Designing a small binder for a helix-turn-helix regulator

A tyrosine on the target's last helix offers a broad aromatic ring, with a run of hydrophobic side chains beside it and a second patch contributed by earlier helices. The target is a helix-turn-helix transcriptional regulator from Eubacteriales, possibly one domain of it, and the binder is a three-helix protein of 70 residues. All structures and binding effects here are computed, and none is measured.

Target sequence: MDKNILGKRIKKLREKNNLNQLEFSKILNISNTTLSQYEAGNRTPNDEIKEKVADYFNVSVDYLLGRTENSNSEAGYSRISNSLYVSNLPKEAIKQIEDYIEFVKQKYSSD

Starting binder: SNNLTEEEQLAILRELINQAKELETEQQHRNFLKYLLKEIIETENETLRQMIIILYRIVRITLQEVIAQQ

Structure prediction before any mutation:
């Protein structure tokens, strides 16, 4: 078993999305050094950071940990909707975002 | 600056969403994602940053929808 599947998948997802370490560390609200350590396997992220990475790239934590090869998440919009209710965002922002989610779900619906 | 009012934050979000609704092609999505990433990195207002991050995540999903239709 690859001992650094988590760090390698974080790095792969970051690079696939054209993010350097400084940029992604800012998105995660951690230091660049900490992110570098995660990707190298010199430090293991806690559950909060694993969830943030999974949320940002819309993958499962199981994918990050190497428990599955499937990077797709069928619950992507629902996952974002759930994160809105735990946010401290203004009610009006949540409404605008939820309306946009409904718009894109209708636009790209397979039915 | 970190001194944006809530009204100003909401106006910025509405404008970004309006632009996002106009996206059609894979390239348009990729260009908009680059723009949103620049805004995420450069904005000093944390509440606005979180709004833009959420929009970025949604547009990443819609990009995957467009790619899948090709």
């Amino acid at each position: 078993m690859d001992k650094n599947i988590l760090g390698k998948r974080i790095k792969k997802l970051r690079e696939k999305n054209n993010l350097n370490q400084l940029e992604f560390s800012k998105i995660l609200n951690i230091s660049n050094t900490t992110l570098s350590q995660y990707e190298a396997g010199n430090r293991t992220p806690n559950d909060e950071i694993k969830e943030k990475v999974a949320d940002y790239f819309n993958v499962s934590v199981d994918y990050l940990l190497g428990r599955t090869e499937n990077s797709n998440s069928e619950a992507g919009y629902s996952r974002i909707s759930n994160s809105l209710y735990v946010s401290n965002l203004p009610k009006e922002a949540i409404k605008q975002i939820e309306d946009y989610i409904e718009f894109v779900k209708q636009k790209y619906s397979s039915d | 600056s970190n001194n944006l009012t809530e009204e100003e934050q909401l106006a910025i979000l509405r404008e970004l969403i309006n632009q996002a609704k106009e996206l059609e092609t894979e390239q348009q999505h990729r260009n908009f994602l680059k723009y949103l990433l620049k805004e995420i990195i450069e904005t000093e207002n944390e509440t606005l940053r979180q709004m833009i991050i959420i929009l970025y995540r949604i547009v990443r999903i819609t990009l995957q929808e467009v790619i899948a239709q090709q």

That tyrosine is the target's Tyr100. Binder helix 1 lies against it and target Ala93, Gln96 and Ile97. Helix 2 meets target Leu19, Glu23 and Lys26, while helix 3 spans both patches. Every mutation is in the binder, and each variant is compared with the parent sequence, the best design up to that point.

Q: Should I expect leucine 55 to isoleucine plus arginine 60 to methionine to change binding or leave it intact?

A: Leave it intact, by prediction, so the parent sequence stays. Ile55 rests on target Tyr100 as leucine does. Met60 keeps contact with target Phe57 but loses hydrogen bonds to target Asn17 and the Tyr56 backbone. New bonds to target Asn58 and Ser73 may compensate.

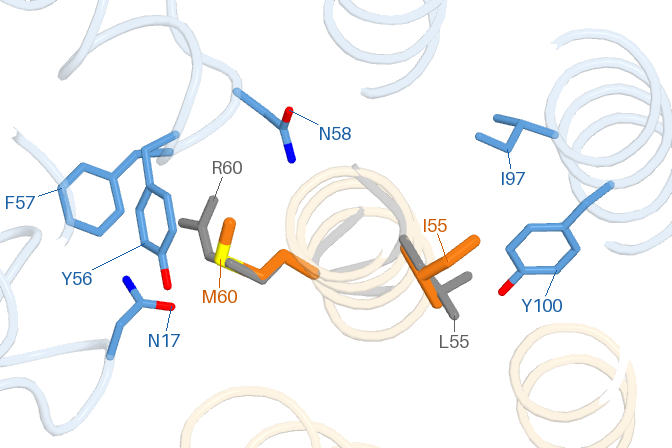
Arginine 60 to methionine and leucine 55 to isoleucine, with old side chains gray, new ones orange, and target residues including Asn17, Phe57 and Tyr100 blue. Throughout, dashed lines are the polar contacts of just the one model drawn; only those that persist from model to model count as bonds in the text.

Q: Could isoleucine 41 to leucine plus leucine 55 to methionine weaken the interaction?

A: Unlikely; they are predicted to strengthen it, and both enter the parent sequence. Leu41 still lies against target Glu23 and Lys26, though a backbone hydrogen bond to Lys26 goes, and Met55 still covers target Tyr100. These hydrophobic shapes may fit better, but the contacts single out neither mutation.

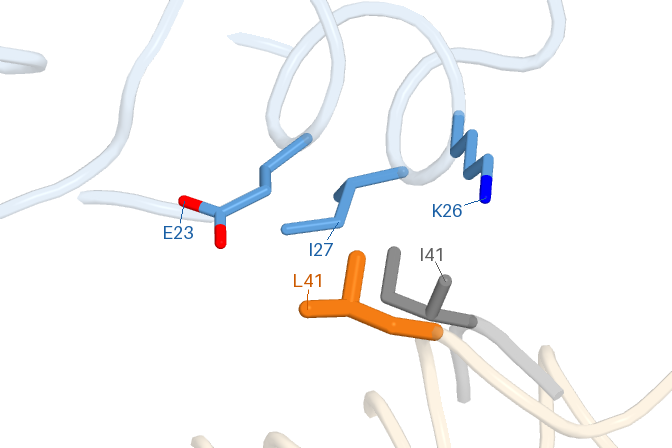
Isoleucine 41 to leucine, with target Glu23, Lys26 and Ile27.

Q: How does glutamate 46 to aspartate affect recognition of the target?

A: Predicted recognition suffers, and the mutation is dropped. On helix 3, glutamate only grazes target Asn29, and the shorter aspartate has no lasting contact. So small a loss explains little; aspartate's poorer fit in helices may contribute.

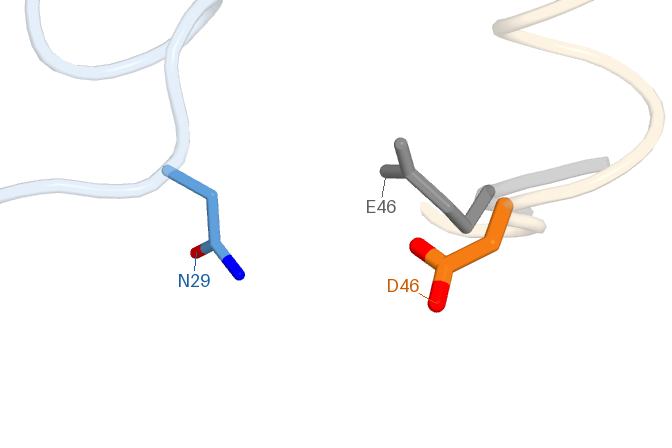
Glutamate 46 to aspartate, with target Asn29.

Q: Is isoleucine 17 to valine plus arginine 60 to tryptophan an upgrade over the parent sequence?

A: No, it is a predicted downgrade. The smaller Val17 keeps target Tyr100 but no longer reaches Gln96. Trp60 leans on target Asn17 without arginine's hydrogen bonds to that residue and the Tyr56 backbone. Either loss could be responsible.

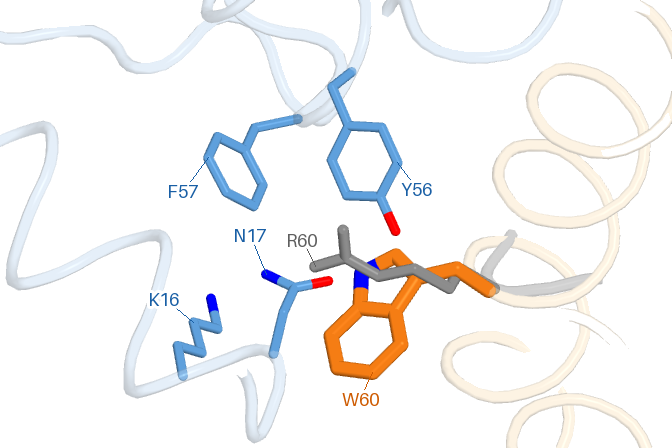
Arginine 60 to tryptophan, with target Asn17, Tyr56 and Phe57.

Q: Is the glutamine 50 to phenylalanine variant better, worse or a tie?

A: A computed tie, so glutamine stays. It just brushes target Leu89 from helix 3, whereas the phenylalanine ring settles against both Ser87 and Leu89. Extra hydrophobic contact here apparently adds little.

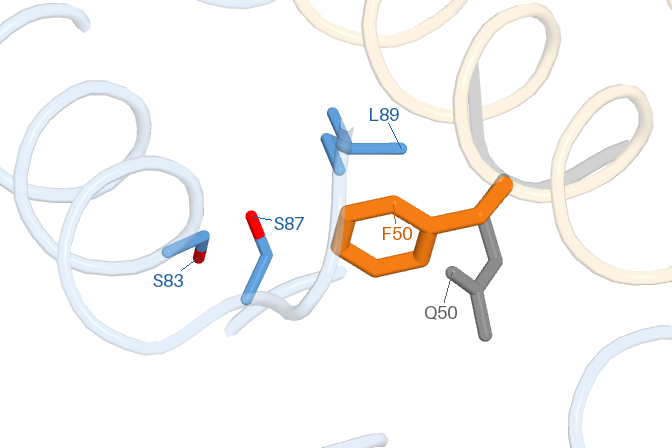
Glutamine 50 to phenylalanine, with target Ser87 and Leu89.

Q: If I introduce glutamate 24 to glutamine and isoleucine 53 to phenylalanine, does binding go down?

A: Yes, predicted binding drops. In the loop after helix 1, neutral Gln24 gives up the salt bridge to target Lys107. Phe53 still touches target Tyr56, but with a larger, stiffer side chain. The lost charge and the added bulk cannot be judged separately.

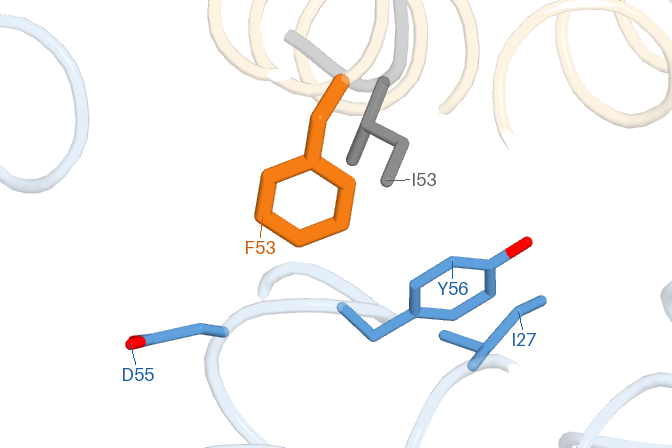
Isoleucine 53 to phenylalanine, with target Ile27, Asp55 and Tyr56.

Q: Would arginine 49 to glutamate plus isoleucine 58 to lysine change binding or leave it intact?

A: Change it, and much for the worse in the prediction. Glu49 turns a glancing contact with target Lys26 into a salt bridge. Lys58 hydrogen-bonds to target Ser83 and the Ile80 backbone, but brings a charge into isoleucine's hydrophobic niche among Ile80, Tyr100 and Ile101. Burying that charge is the likelier cost, though the pairing leaves this unproven.

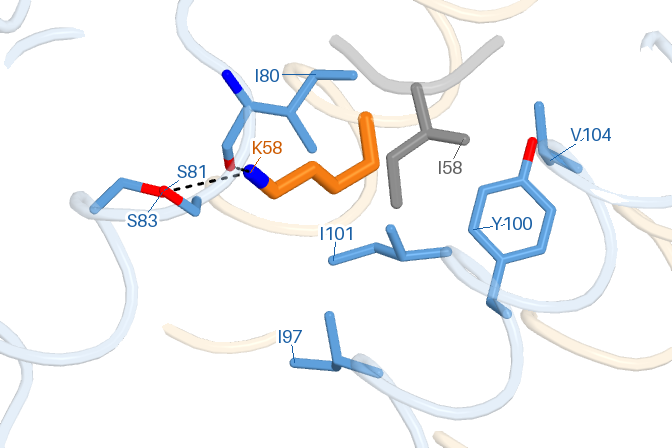
Isoleucine 58 to lysine, with target Ile80, Ser83, Tyr100 and Ile101.

Q: Could arginine 60 to tyrosine plus glutamine 69 to valine weaken the interaction?

A: Yes, they are expected to weaken it. Tyr60 touches target Asn17 but reproduces neither of arginine's hydrogen bonds, much like tryptophan. Near the binder's end, Val69 loses a faint contact with target Tyr108. Position 60 looks the likelier cause, without being isolated.

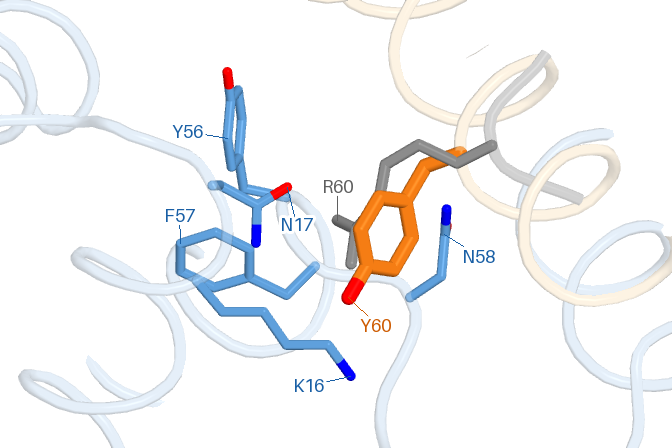
Arginine 60 to tyrosine, with target Asn17, Tyr56 and Phe57.

Q: What does lysine 21 to alanine do to recognition?

A: Modelled recognition looks essentially the same, and lysine stays. Its long chain lies across target Tyr100 and Phe103, while alanine touches only Phe103. A new hydrogen bond from the backbone of binder Ala20 to Tyr100 may offset the loss.

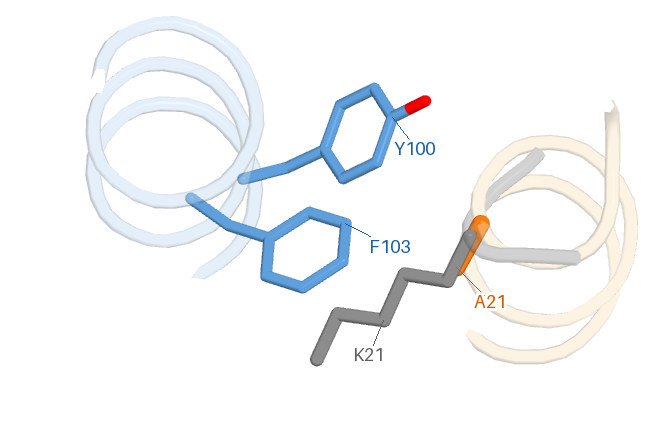
Lysine 21 to alanine, with target Tyr100 and Phe103.

Q: Is glutamate 24 to aspartate plus isoleucine 61 to valine an upgrade?

A: Yes, it is a predicted upgrade, and both join the parent sequence. Asp24 keeps the charge but only skims target Lys107 and Tyr108, so the salt bridge seems dispensable. Val61 holds the same contacts with target Gly76 and Tyr77, and binder Thr47 now meets target Pro90. A smaller side chain might let helix 3 sit better, but neither mutation can claim the gain alone.

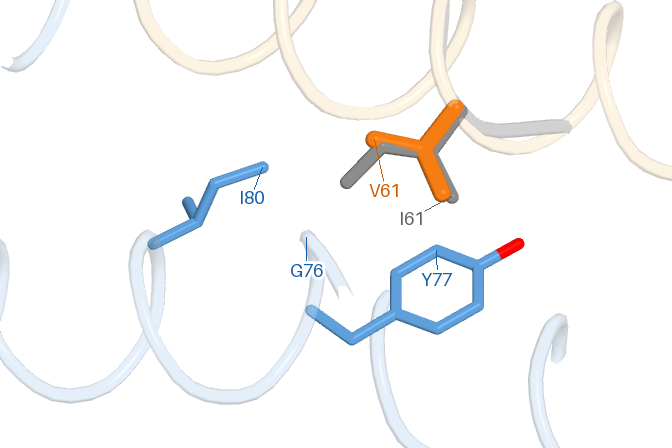
Isoleucine 61 to valine, with target Gly76, Tyr77 and Ile80.

Q: How would you tag leucine 37 to histidine plus isoleucine 58 to valine: better, worse or tie?

A: Worse, as computed. On helix 2, His37 touches target Leu19 just as leucine does, and Val58 keeps target Tyr77, Ile80, Tyr100 and Ile101. Those contacts do not explain the decline, although elsewhere binder Ile53 slips off target Ile27 and binder Glu46 off target Asn29.

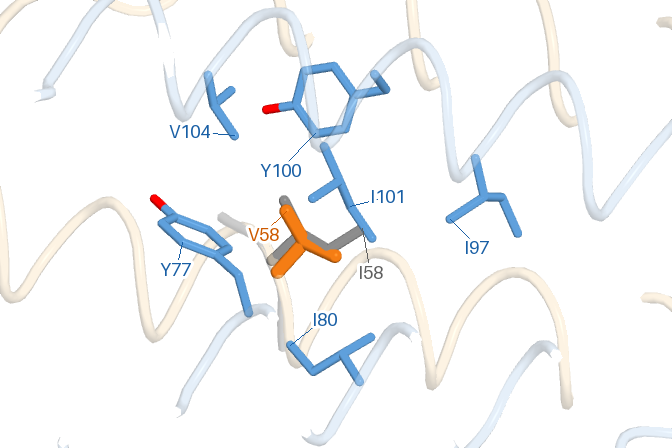
Isoleucine 58 to valine, with target Tyr77, Ile80, Tyr100 and Ile101.

Q: So if I introduce alanine 20 to glycine and phenylalanine 32 to tyrosine, does binding go down?

A: No, it is predicted to hold steady, and neither is kept. Gly20 trades a methyl group's contact with target Tyr100 for a backbone hydrogen bond to it, perhaps an even exchange. Neither ring at position 32 engages the target consistently.

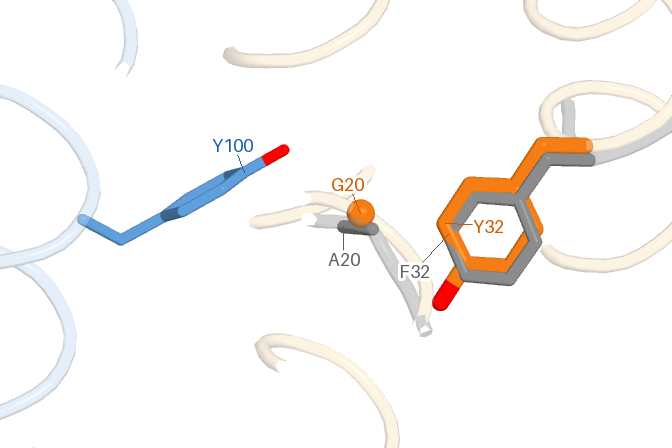
Alanine 20 to glycine and phenylalanine 32 to tyrosine, with target Tyr100.

Q: Should I expect isoleucine 53 to lysine to change binding or leave it intact?

A: Expect a change for the worse. Isoleucine nestles against target Ile27 and Tyr56, and lysine holds neither. This hydrophobic spot seems a poor home for a charge, and the phenylalanine variant hints that greasiness alone may not suffice.

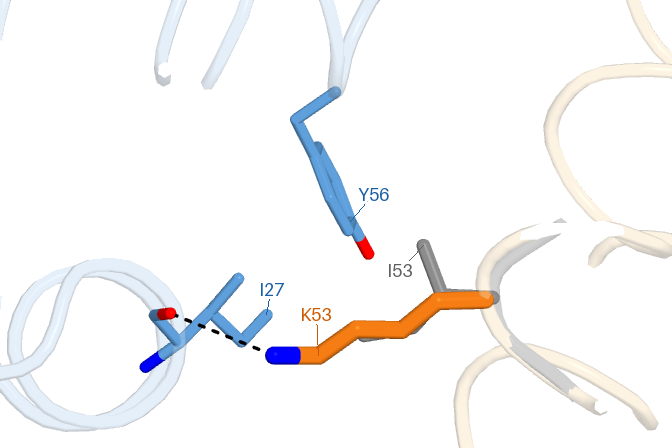
Isoleucine 53 to lysine, with target Ile27 and Tyr56.

Q: Could arginine 60 to leucine weaken the interaction?

A: Yes, the prediction is that it does. Leucine touches target Phe57 but cannot donate arginine's hydrogen bond to the target's Tyr56 backbone. This lone mutation suggests that arginine's reach and polar tip are useful. The methionine variant's tie shows the bond is not essential in every setting, perhaps because a long, flexible chain adapts better than leucine or a ring.

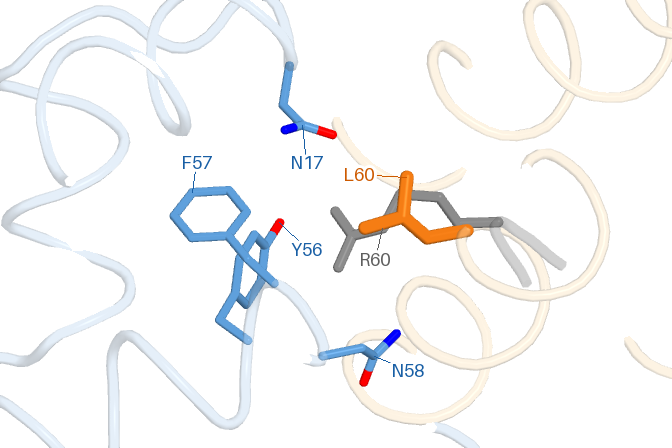
Arginine 60 to leucine, with target Asn17, Tyr56 and Phe57.

Q: Can you help me understand how leucine 13 to phenylalanine plus leucine 41 to alanine affects recognition?

A: Recognition suffers in the model. On helix 1, Phe13 keeps target Gln96 and Ile97 but loses Ala93. Ala41 is too short to reach target Glu23 and Lys26, and binder Ile53 also leaves target Ile27 and Tyr56. Both patches lose contact, so either mutation may be at fault.

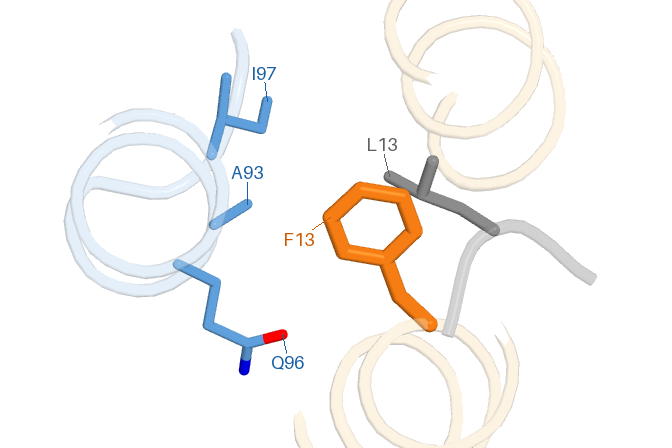
Leucine 13 to phenylalanine, with target Ala93, Gln96 and Ile97.

Q: Is arginine 14 to glutamate an upgrade over the parent sequence?

A: No, it is predicted to be a sideways move, so arginine stays. Arginine lies along target Gln96, which glutamate hardly reaches. With a neutral partner and no salt bridge to break, charge seems to matter little here.

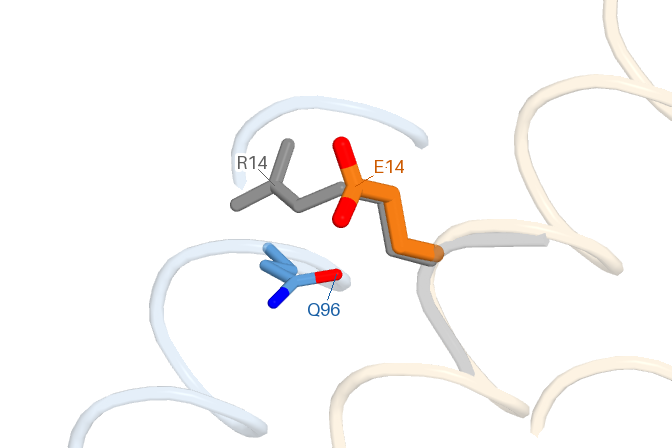
Arginine 14 to glutamate, with target Gln96.

Q: Which tag fits isoleucine 58 to alanine: better, worse or tie?

A: Tie, by prediction, and isoleucine is retained. Alanine keeps target Tyr100 while losing Tyr77, Ile80 and Ile101, so the contacts do not account for this tolerance. Filling the niche seems optional, which suggests that charge troubled the lysine variant, and that histidine 37 may have troubled the variant with valine 58.

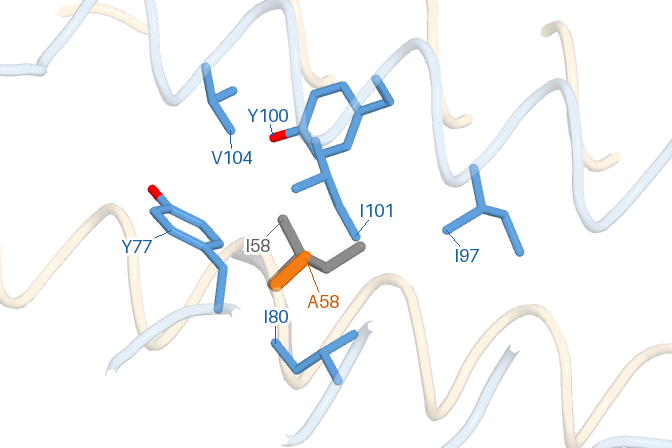
Isoleucine 58 to alanine, with target Tyr77, Ile80, Tyr100 and Ile101.

Q: If I introduce leucine 37 to glutamine, does binding go down?

A: No, predicted binding goes up, and the mutation is kept. Glutamine preserves leucine's contact with target Leu19 and adds hydrogen bonds to target Tyr56 and the Asn17 backbone. Its flexible amide seems to reach partners that histidine misses. Binder Arg57 also gains a salt bridge to target Asp55 and binder Arg60 a hydrogen bond to Asn17, while binder Ile40 picks up target Ile27 as Ile53 loses its contacts.

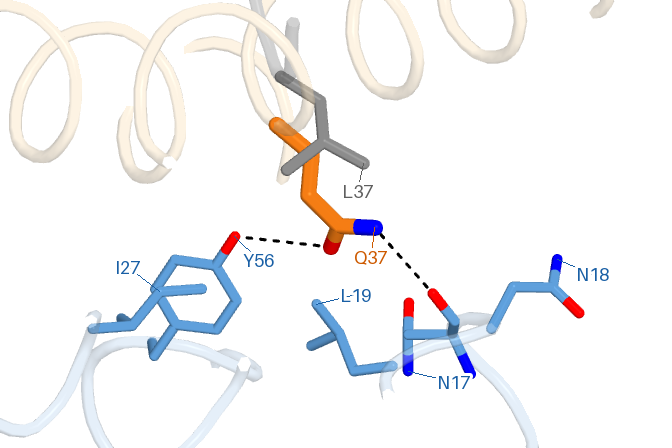
Leucine 37 to glutamine, with target Asn17, Leu19 and Tyr56.

This variant is the best overall. It carries Asp24, Gln37, Leu41, Met55 and Val61, has a confidently modelled interface, and is predicted to bind far better than the starting design.

Final binder: SNNLTEEEQLAILRELINQAKELDTEQQHRNFLKYLQKEILETENETLRQMIIIMYRIVRVTLQEVIAQQ

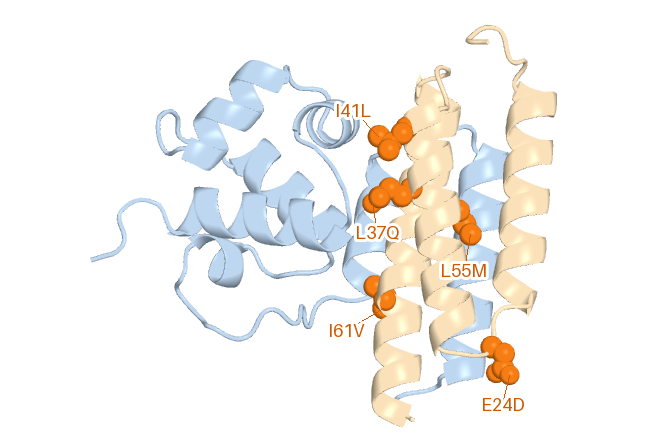
The final complex, with the target pale blue, the binder pale orange and side chains that differ from the start as orange spheres.

The predictions favor a binder that covers the target's hydrophobic stretch around Ile97 and Tyr100 with aliphatic side chains: Leu13, Ile17, Ile54, Met55 and Ile58, with Val61 against target Gly76 and Tyr77. On the other patch they favor Leu41 beside target Glu23 and Lys26, and isoleucine over lysine at 53. Support for Leu13, Ile17, Leu41, Met55 and Val61 comes from paired mutations, and Ile54 is never varied.

Around target Asn17, Asp55 and Tyr56, the predictions favor flexible hydrogen-bonding side chains, most clearly Gln37 and Arg60, with the unvaried Arg57 supplying a salt bridge. Binder positions 14, 21 and 50 tolerate the changes tried, and 58 can shrink. The predictions argue against lysine at 53, leucine at 60 and aspartate at 46, and less certainly against a charge at 58, an aromatic ring at 60 or alanine at 41.